Q: How can a small helical binder grip a surface where acidic side chains, which are costly to pull out of water, surround an exposed leucine and tyrosine? That is the problem at this site on a pectinesterase inhibitor domain-containing protein from Lactuca virosa.

The target is: MTSLSFTKIFFFFLITLLSSISNVYSSPPYEFVNQVCSKQDNPNLCLEVLKSDSRSEFAQNITIVTQIAVDFAVKNATKTRDYFRGVTAGPPGVMKSLSDCMDAYNNTITSLKICMSEDDCSLTSYDIHSAGDEVKRCQDIVDSNGAHGSFITSINTIIENVCWLCESLASLMCKD

The starting minibinder is: MNRRRFRELADILISAYSEGNRSKMQKGLIRLAALLSRAGDPDAEPVARAADTMDPEEARAVIRYVKRERN

A: All structures and outcomes here are computed predictions, with no experiment to confirm them. The binder has 71 residues, so every residue numbered above 100 is the target's. At the start, E8, L9 and I12 on binder helix 1 lie against target Y126, while R5 forms a salt bridge with D133. On helix 2, K24, K27 and R31 meet an acidic group made up of E118, D120 and D127, with K27 and R31 also resting on L123.

Q: What does R31Y do in the first round?

A: R31, on helix 2, pairs with target E118 and D127 and lies across L123 and Y126. With tyrosine there, the modelled interface deteriorates sharply, and the binder cannot be placed reliably. A neutral ring probably cannot replace arginine's attraction to those carboxylates. The starting design remains the current lead.

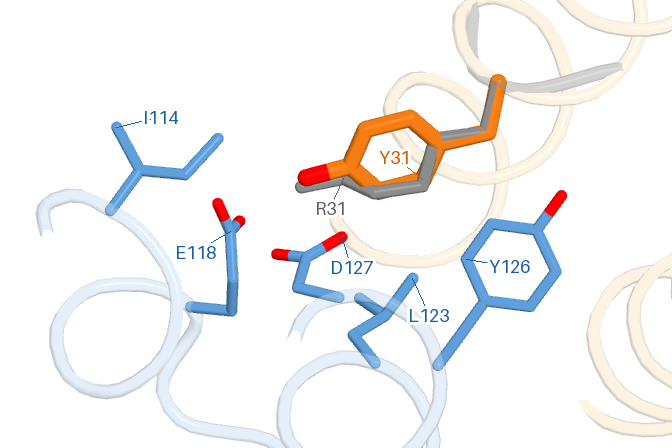
R31Y is overlaid on the earlier pose, with the old side chain gray, the new one orange, and target I114, E118, L123, Y126 and D127 blue. Each close-up shows one of several predicted models, with close polar atoms joined by dashes; a bond that most other predictions lack is treated as absent in the text.

Q: What about D43E?

A: D43 sits on helix 3 and makes no lasting contact with the target. The modelled interface improves, and this variant becomes the current lead. The longer glutamate makes no lasting contact either, so the contacts do not explain the gain.

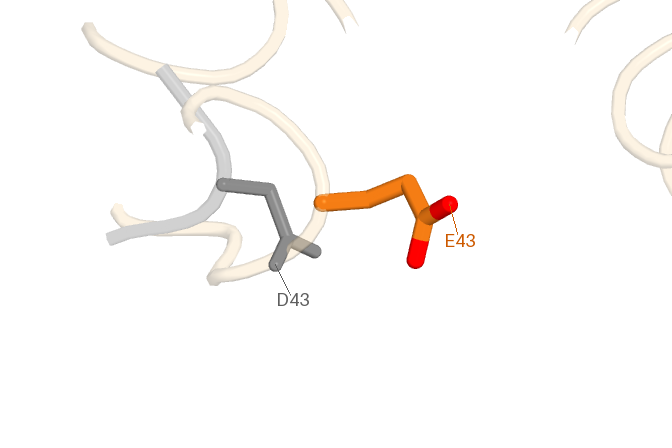
D43E is shown with no target residue near enough to draw.

Q: How does Y17Q fare?

A: Y17, on helix 1, has no steady partner on the target. The edit improves the modelled interface and is carried forward with D43E. Q17 has no partner either. Binder E19 now lies near the like-charged target D120, which is hardly an advantage, so the cause is unclear.

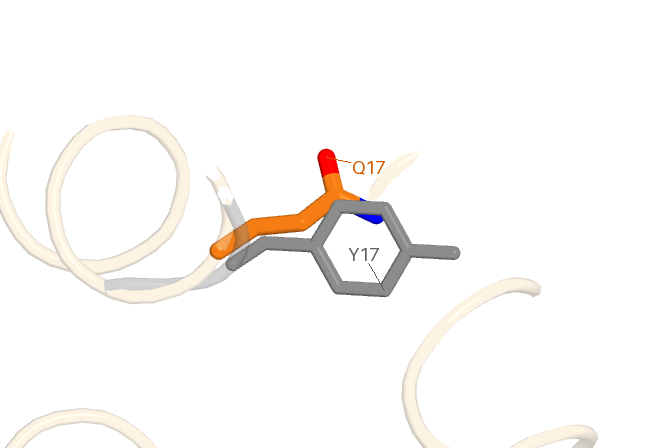
Y17Q appears in close-up, with no target residue in range.

Q: And S15D, on the same helix?

A: S15 does not engage the target consistently. With aspartate, the modelled interface deteriorates, and the edit is dropped. D15 gains no contact to account for this, though extra negative charge might be unwelcome near an acidic surface.

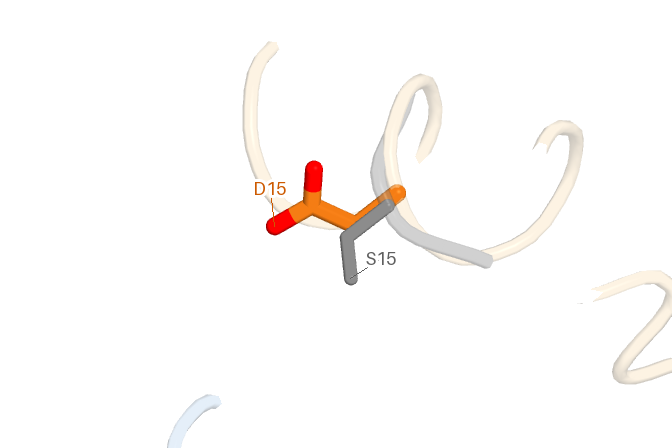
The view centres on S15D, with no target residue close enough to include.

Q: What happens with I12L and R31L together?

A: I12 on helix 1 touches target S122, L123 and Y126, while R31 bridges to E118 and D127 over L123 and Y126. There is a large deterioration in the modelled interface, with no dependable pose. Losing the arginine's charge is a plausible cause, given R31Y, but the change of shape at position 12 may contribute. Neither edit is kept.

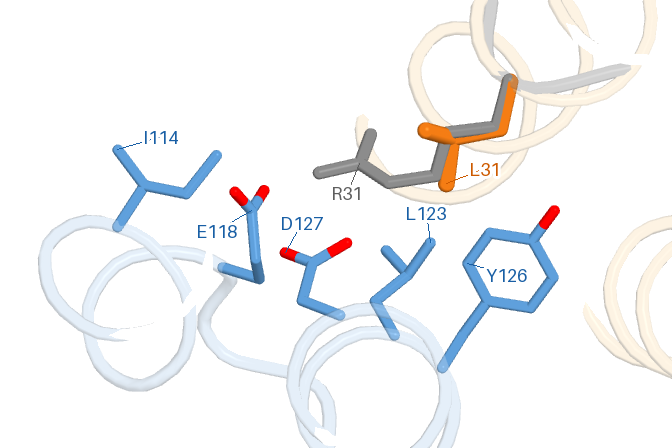
R31L is laid onto the earlier pose beside target I114, E118, L123, Y126 and D127.

Q: What of K24L with K27Q?

A: Both lysines are on helix 2, K24 paired with target D120, and K27 paired with E118 while leaning on L123. The modelled interface deteriorates severely, so the current lead stands. No trustworthy pose emerges. Leucine and glutamine cannot form salt bridges, which probably matters here, although this round cannot divide the loss between them.

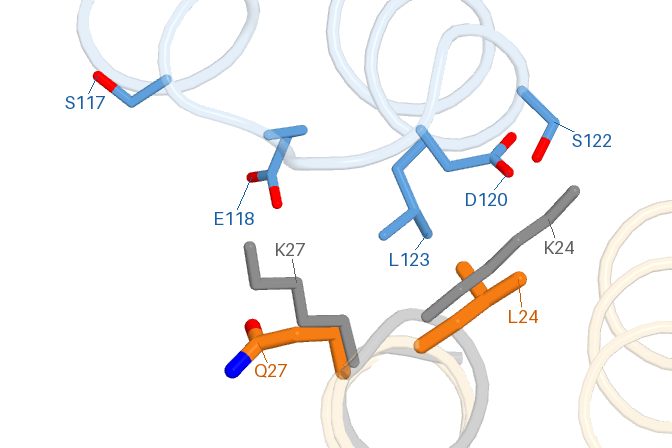
K24L and K27Q are shown with target S117, E118, D120, S122 and L123.

Q: What comes of E8M with D52E?

A: In the current lead, E8 on helix 1 rests on target Y126, hydrogen-bonds to H129 and sits near the like-charged E167. D52, on helix 3, has no stable contact. The modelled interface improves, and both edits join the current lead.

M8 lies along S125, Y126 and H129, while E52 still has no partner. Binder N2 gains a hydrogen bond to D133, and R38 a salt bridge to E134, near the positive R137. Meanwhile R5 loses its hydrogen bonds to H129 and the Y126 backbone, and I12 leaves Y126. Flexible, uncharged methionine may cover this patch without repelling E167, but its effect is not separated from that of D52E.

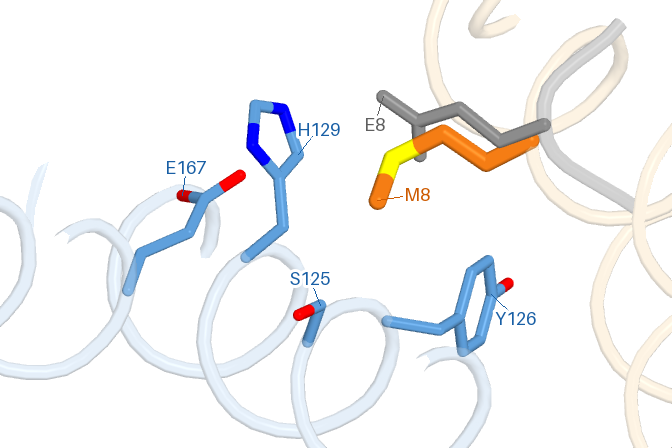
E8M is shown against target S125, Y126, H129 and E167.

Q: What does R38A do?

A: R38, on helix 2, has that bridge to target E134 beside R137. The modelled interface is essentially unchanged, and the current lead keeps arginine. Alanine makes no steady contact, so perhaps the lost attraction and the lost repulsion roughly cancel.

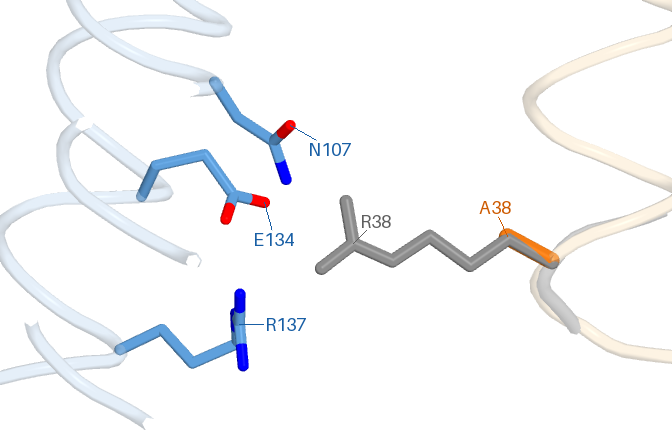
R38A appears with target N107, E134 and R137.

Q: How about K27I with G28N?

A: K27 now pairs with target E118 and D119 and rests on L123, which its helix 2 neighbour G28 only grazes. The modelled interface deteriorates greatly, leaving the binder's position uncertain, and both edits are discarded. Isoleucine removes a charge facing the acidic loop, and asparagine may crowd L123. Either could be responsible.

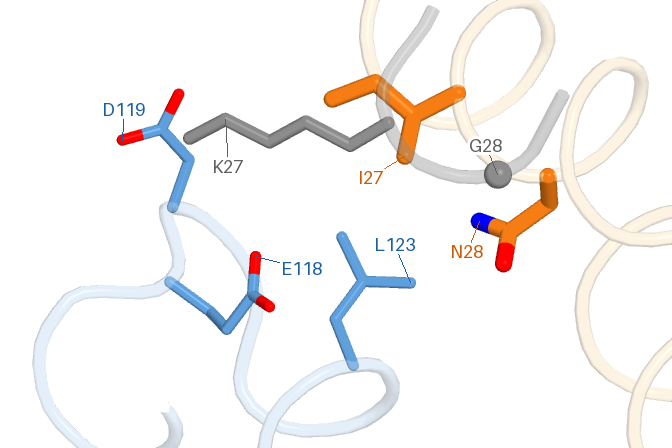
K27I and G28N are drawn with target E118, D119 and L123.

Q: And L35F?

A: L35, on helix 2, just brushes target Y126. Phenylalanine makes the modelled interface deteriorate steeply and is not kept. The ring still only brushes Y126, but the binder moves: K27 meets S117 and R31 meets I114, while N2 loses D133 and R4 and R5 come off H129. The larger side chain probably does not fit the earlier arrangement.

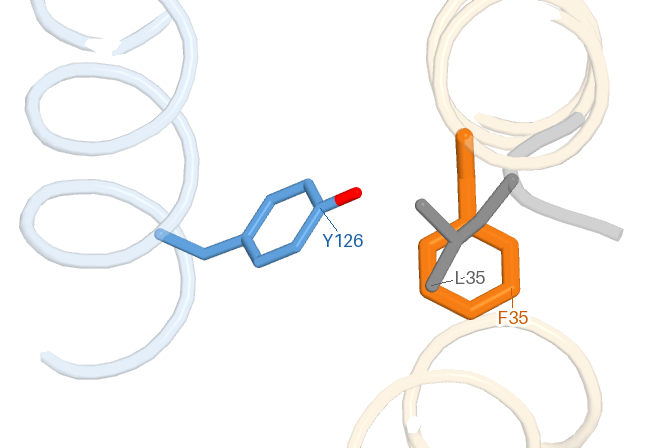
L35F is shown near target Y126.

Q: What follows from R5L with R38F?

A: R5, on helix 1, lies against target Y126, H129 and S130, hydrogen-bonds to S130 and bridges to D133. R38 pairs with E134. The modelled interface deteriorates heavily, and the current lead stays. In a shifted pose, L5 retains only Y126, and F38 rests on D133. Since R38A is tolerated, losing the polar network of R5 seems the likelier cause, though phenylalanine's bulk could do its own harm.

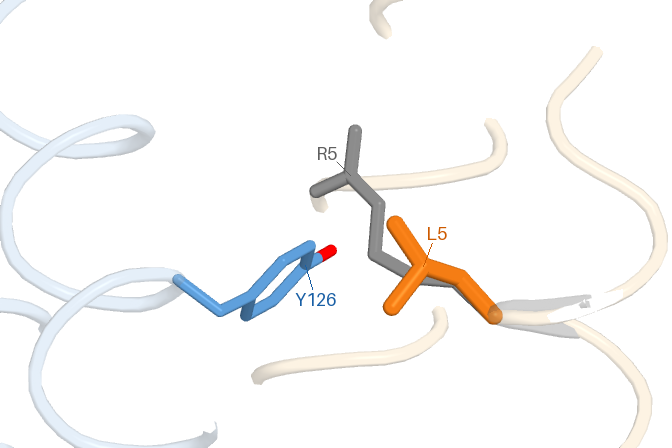
R5L is shown by target Y126, with the old binder laid onto the new pose.

Q: What does the round with K24P show?

A: K24 lies against target D120 and forms a salt bridge with it. The modelled interface deteriorates, so lysine stays. Proline still touches D120 but cannot pair with its charge, and binder E19 moves away from D120. The missing bridge is the likely cost.

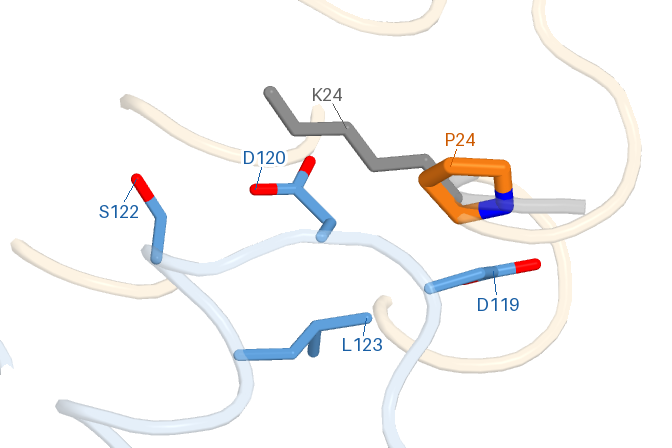
K24P appears with target D119, D120, S122 and L123.

Q: How does N2E turn out?

A: N2, in the loop before helix 1, hydrogen-bonds to target D133. The modelled interface holds about level, and the edit is not adopted. E2 puts a like charge near D133, and binder R5 loses its hydrogen bond to S130, which suggests that neither hydrogen bond is essential.

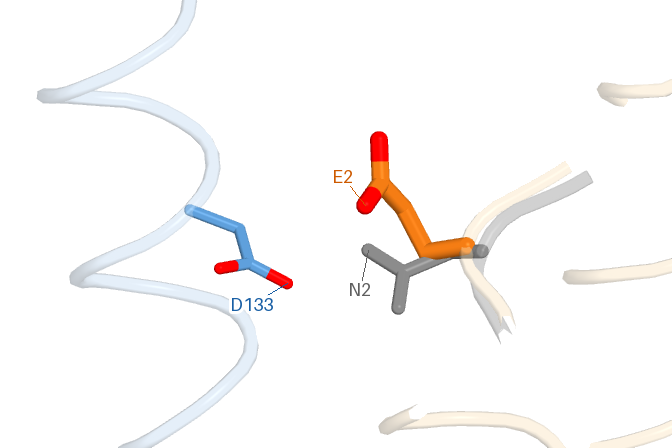
N2E is drawn beside target D133.

Q: And R4E with S23E?

A: R4 on helix 1 leans on target H129, and S23 on helix 2 scarcely reaches D119. Little changes in the modelled interface, and the current lead is retained. E4 still leans on H129, while E23 sits near the like-charged D119. These positions may be exposed enough for water to soften the changes in charge.

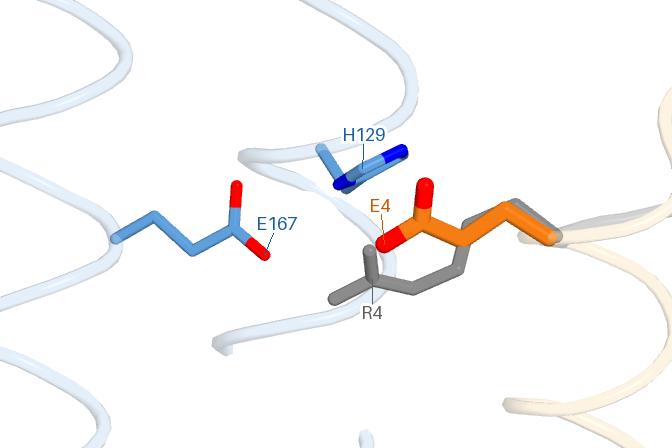
R4E is shown with target H129 and E167.

Q: What about L35Y?

A: L35 has only its glancing contact with target Y126. The modelled interface deteriorates by a wide margin, and leucine is retained. Tyrosine gets no better hold on Y126, and the binder shifts as it does with phenylalanine, giving up the same contacts at H129 and D133. The shared result points to ring bulk more than to the hydroxyl.

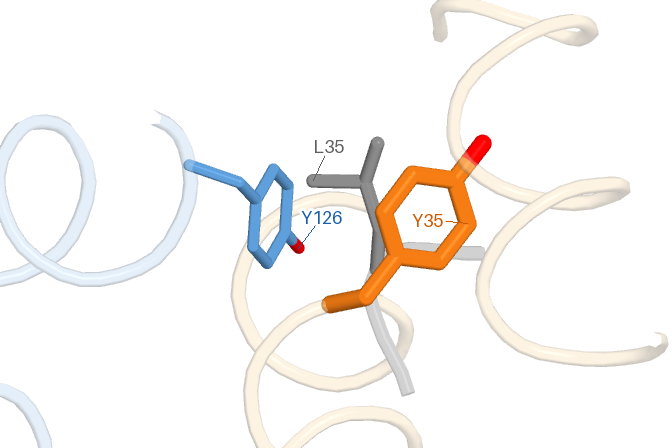
L35Y appears next to target Y126.

Q: What do M8E and R38E do together?

A: M8 covers target S125, Y126 and H129, and R38 bridges to E134. This pair makes the modelled interface deteriorate and is set aside. E8 touches Y126 and hydrogen-bonds to H129 but is again near E167, while E38 faces the like-charged E134. Binder R4 gains bonds to H129 and E167. Repulsion at either edited position, or the lost methionine packing, could explain the decline.

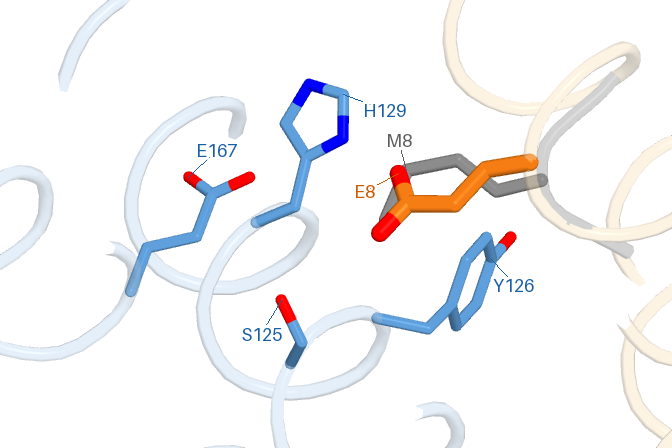
M8E is drawn with target S125, Y126, H129 and E167.

Q: How does K24Y fare?

A: K24 is the salt-bridge partner of target D120. The deterioration in the modelled interface is large, with no reliable pose, and the edit is rejected. As with proline, the charge is gone, and the bulky ring may account for the heavier loss.

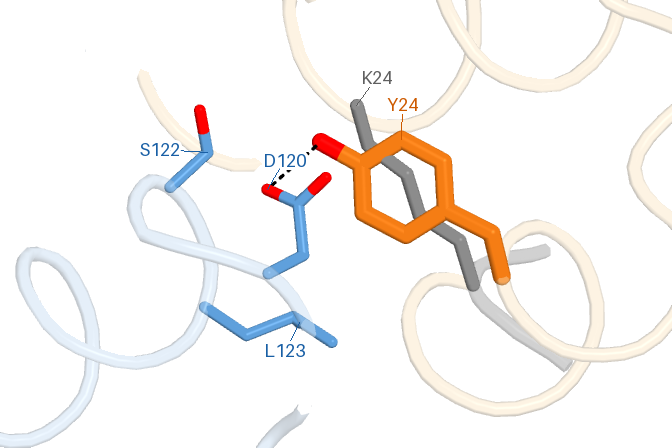
K24Y is shown with target D120, S122 and L123.

Q: And R31W?

A: R31 links target E118 and D127 while covering L123 and Y126. The modelled interface deteriorates, so arginine stays. W31 lies against L123, Y126 and D127 without salt bridges. Binder R4 gains E167 and K24 gains L123, but R5 comes off H129 and R38 loses E134. Tryptophan's broad face may preserve more packing than tyrosine does, yet neither supplies the charge.

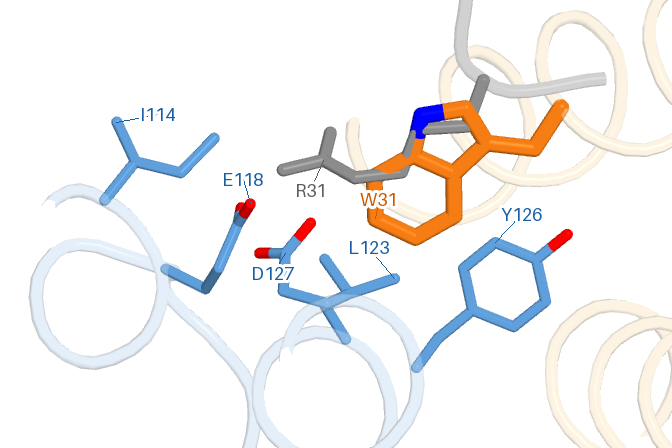
R31W appears among target I114, E118, L123, Y126 and D127.

Q: Which design is best overall?

A: The one carrying E8M, Y17Q, D43E and D52E. Its modelled interface is greatly improved over the start and is predicted with confidence.

Its sequence is: MNRRRFRMLADILISAQSEGNRSKMQKGLIRLAALLSRAGDPEAEPVARAAETMDPEEARAVIRYVKRERN

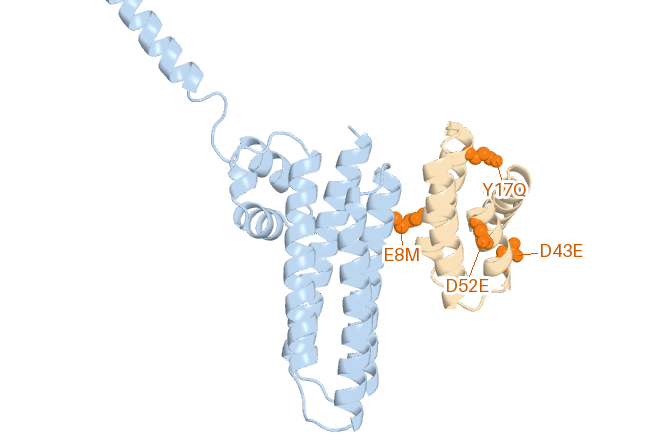
The whole final complex has the target in pale blue and the binder in pale orange, with side chains that differ from the start as orange spheres.

Q: What does this target want from a binder?

A: The predictions favor long, positive side chains on helix 2: K24 facing target D120, K27 facing E118 and D119, and R31 between E118 and D127. The hydrocarbon stems of K27 and R31 also cover L123, so one side chain serves both the charged and the nonpolar parts of the site. Single edits support this at positions 24 and 31, while the case for 27 rests on paired edits.

On helix 1, they favor arginine at 5 reaching D133, and nonpolar M8, L9 and I12 over the patch around L123 and Y126, judging from contacts and paired edits. Positions 2, 4, 23 and 38 tolerate some change, and Q17 and E43 are favored for reasons the contacts do not reveal. The predictions argue against neutralizing the central lysines and arginines, putting an aromatic ring at 35, or placing acids at 15 or at 8 and 38 together.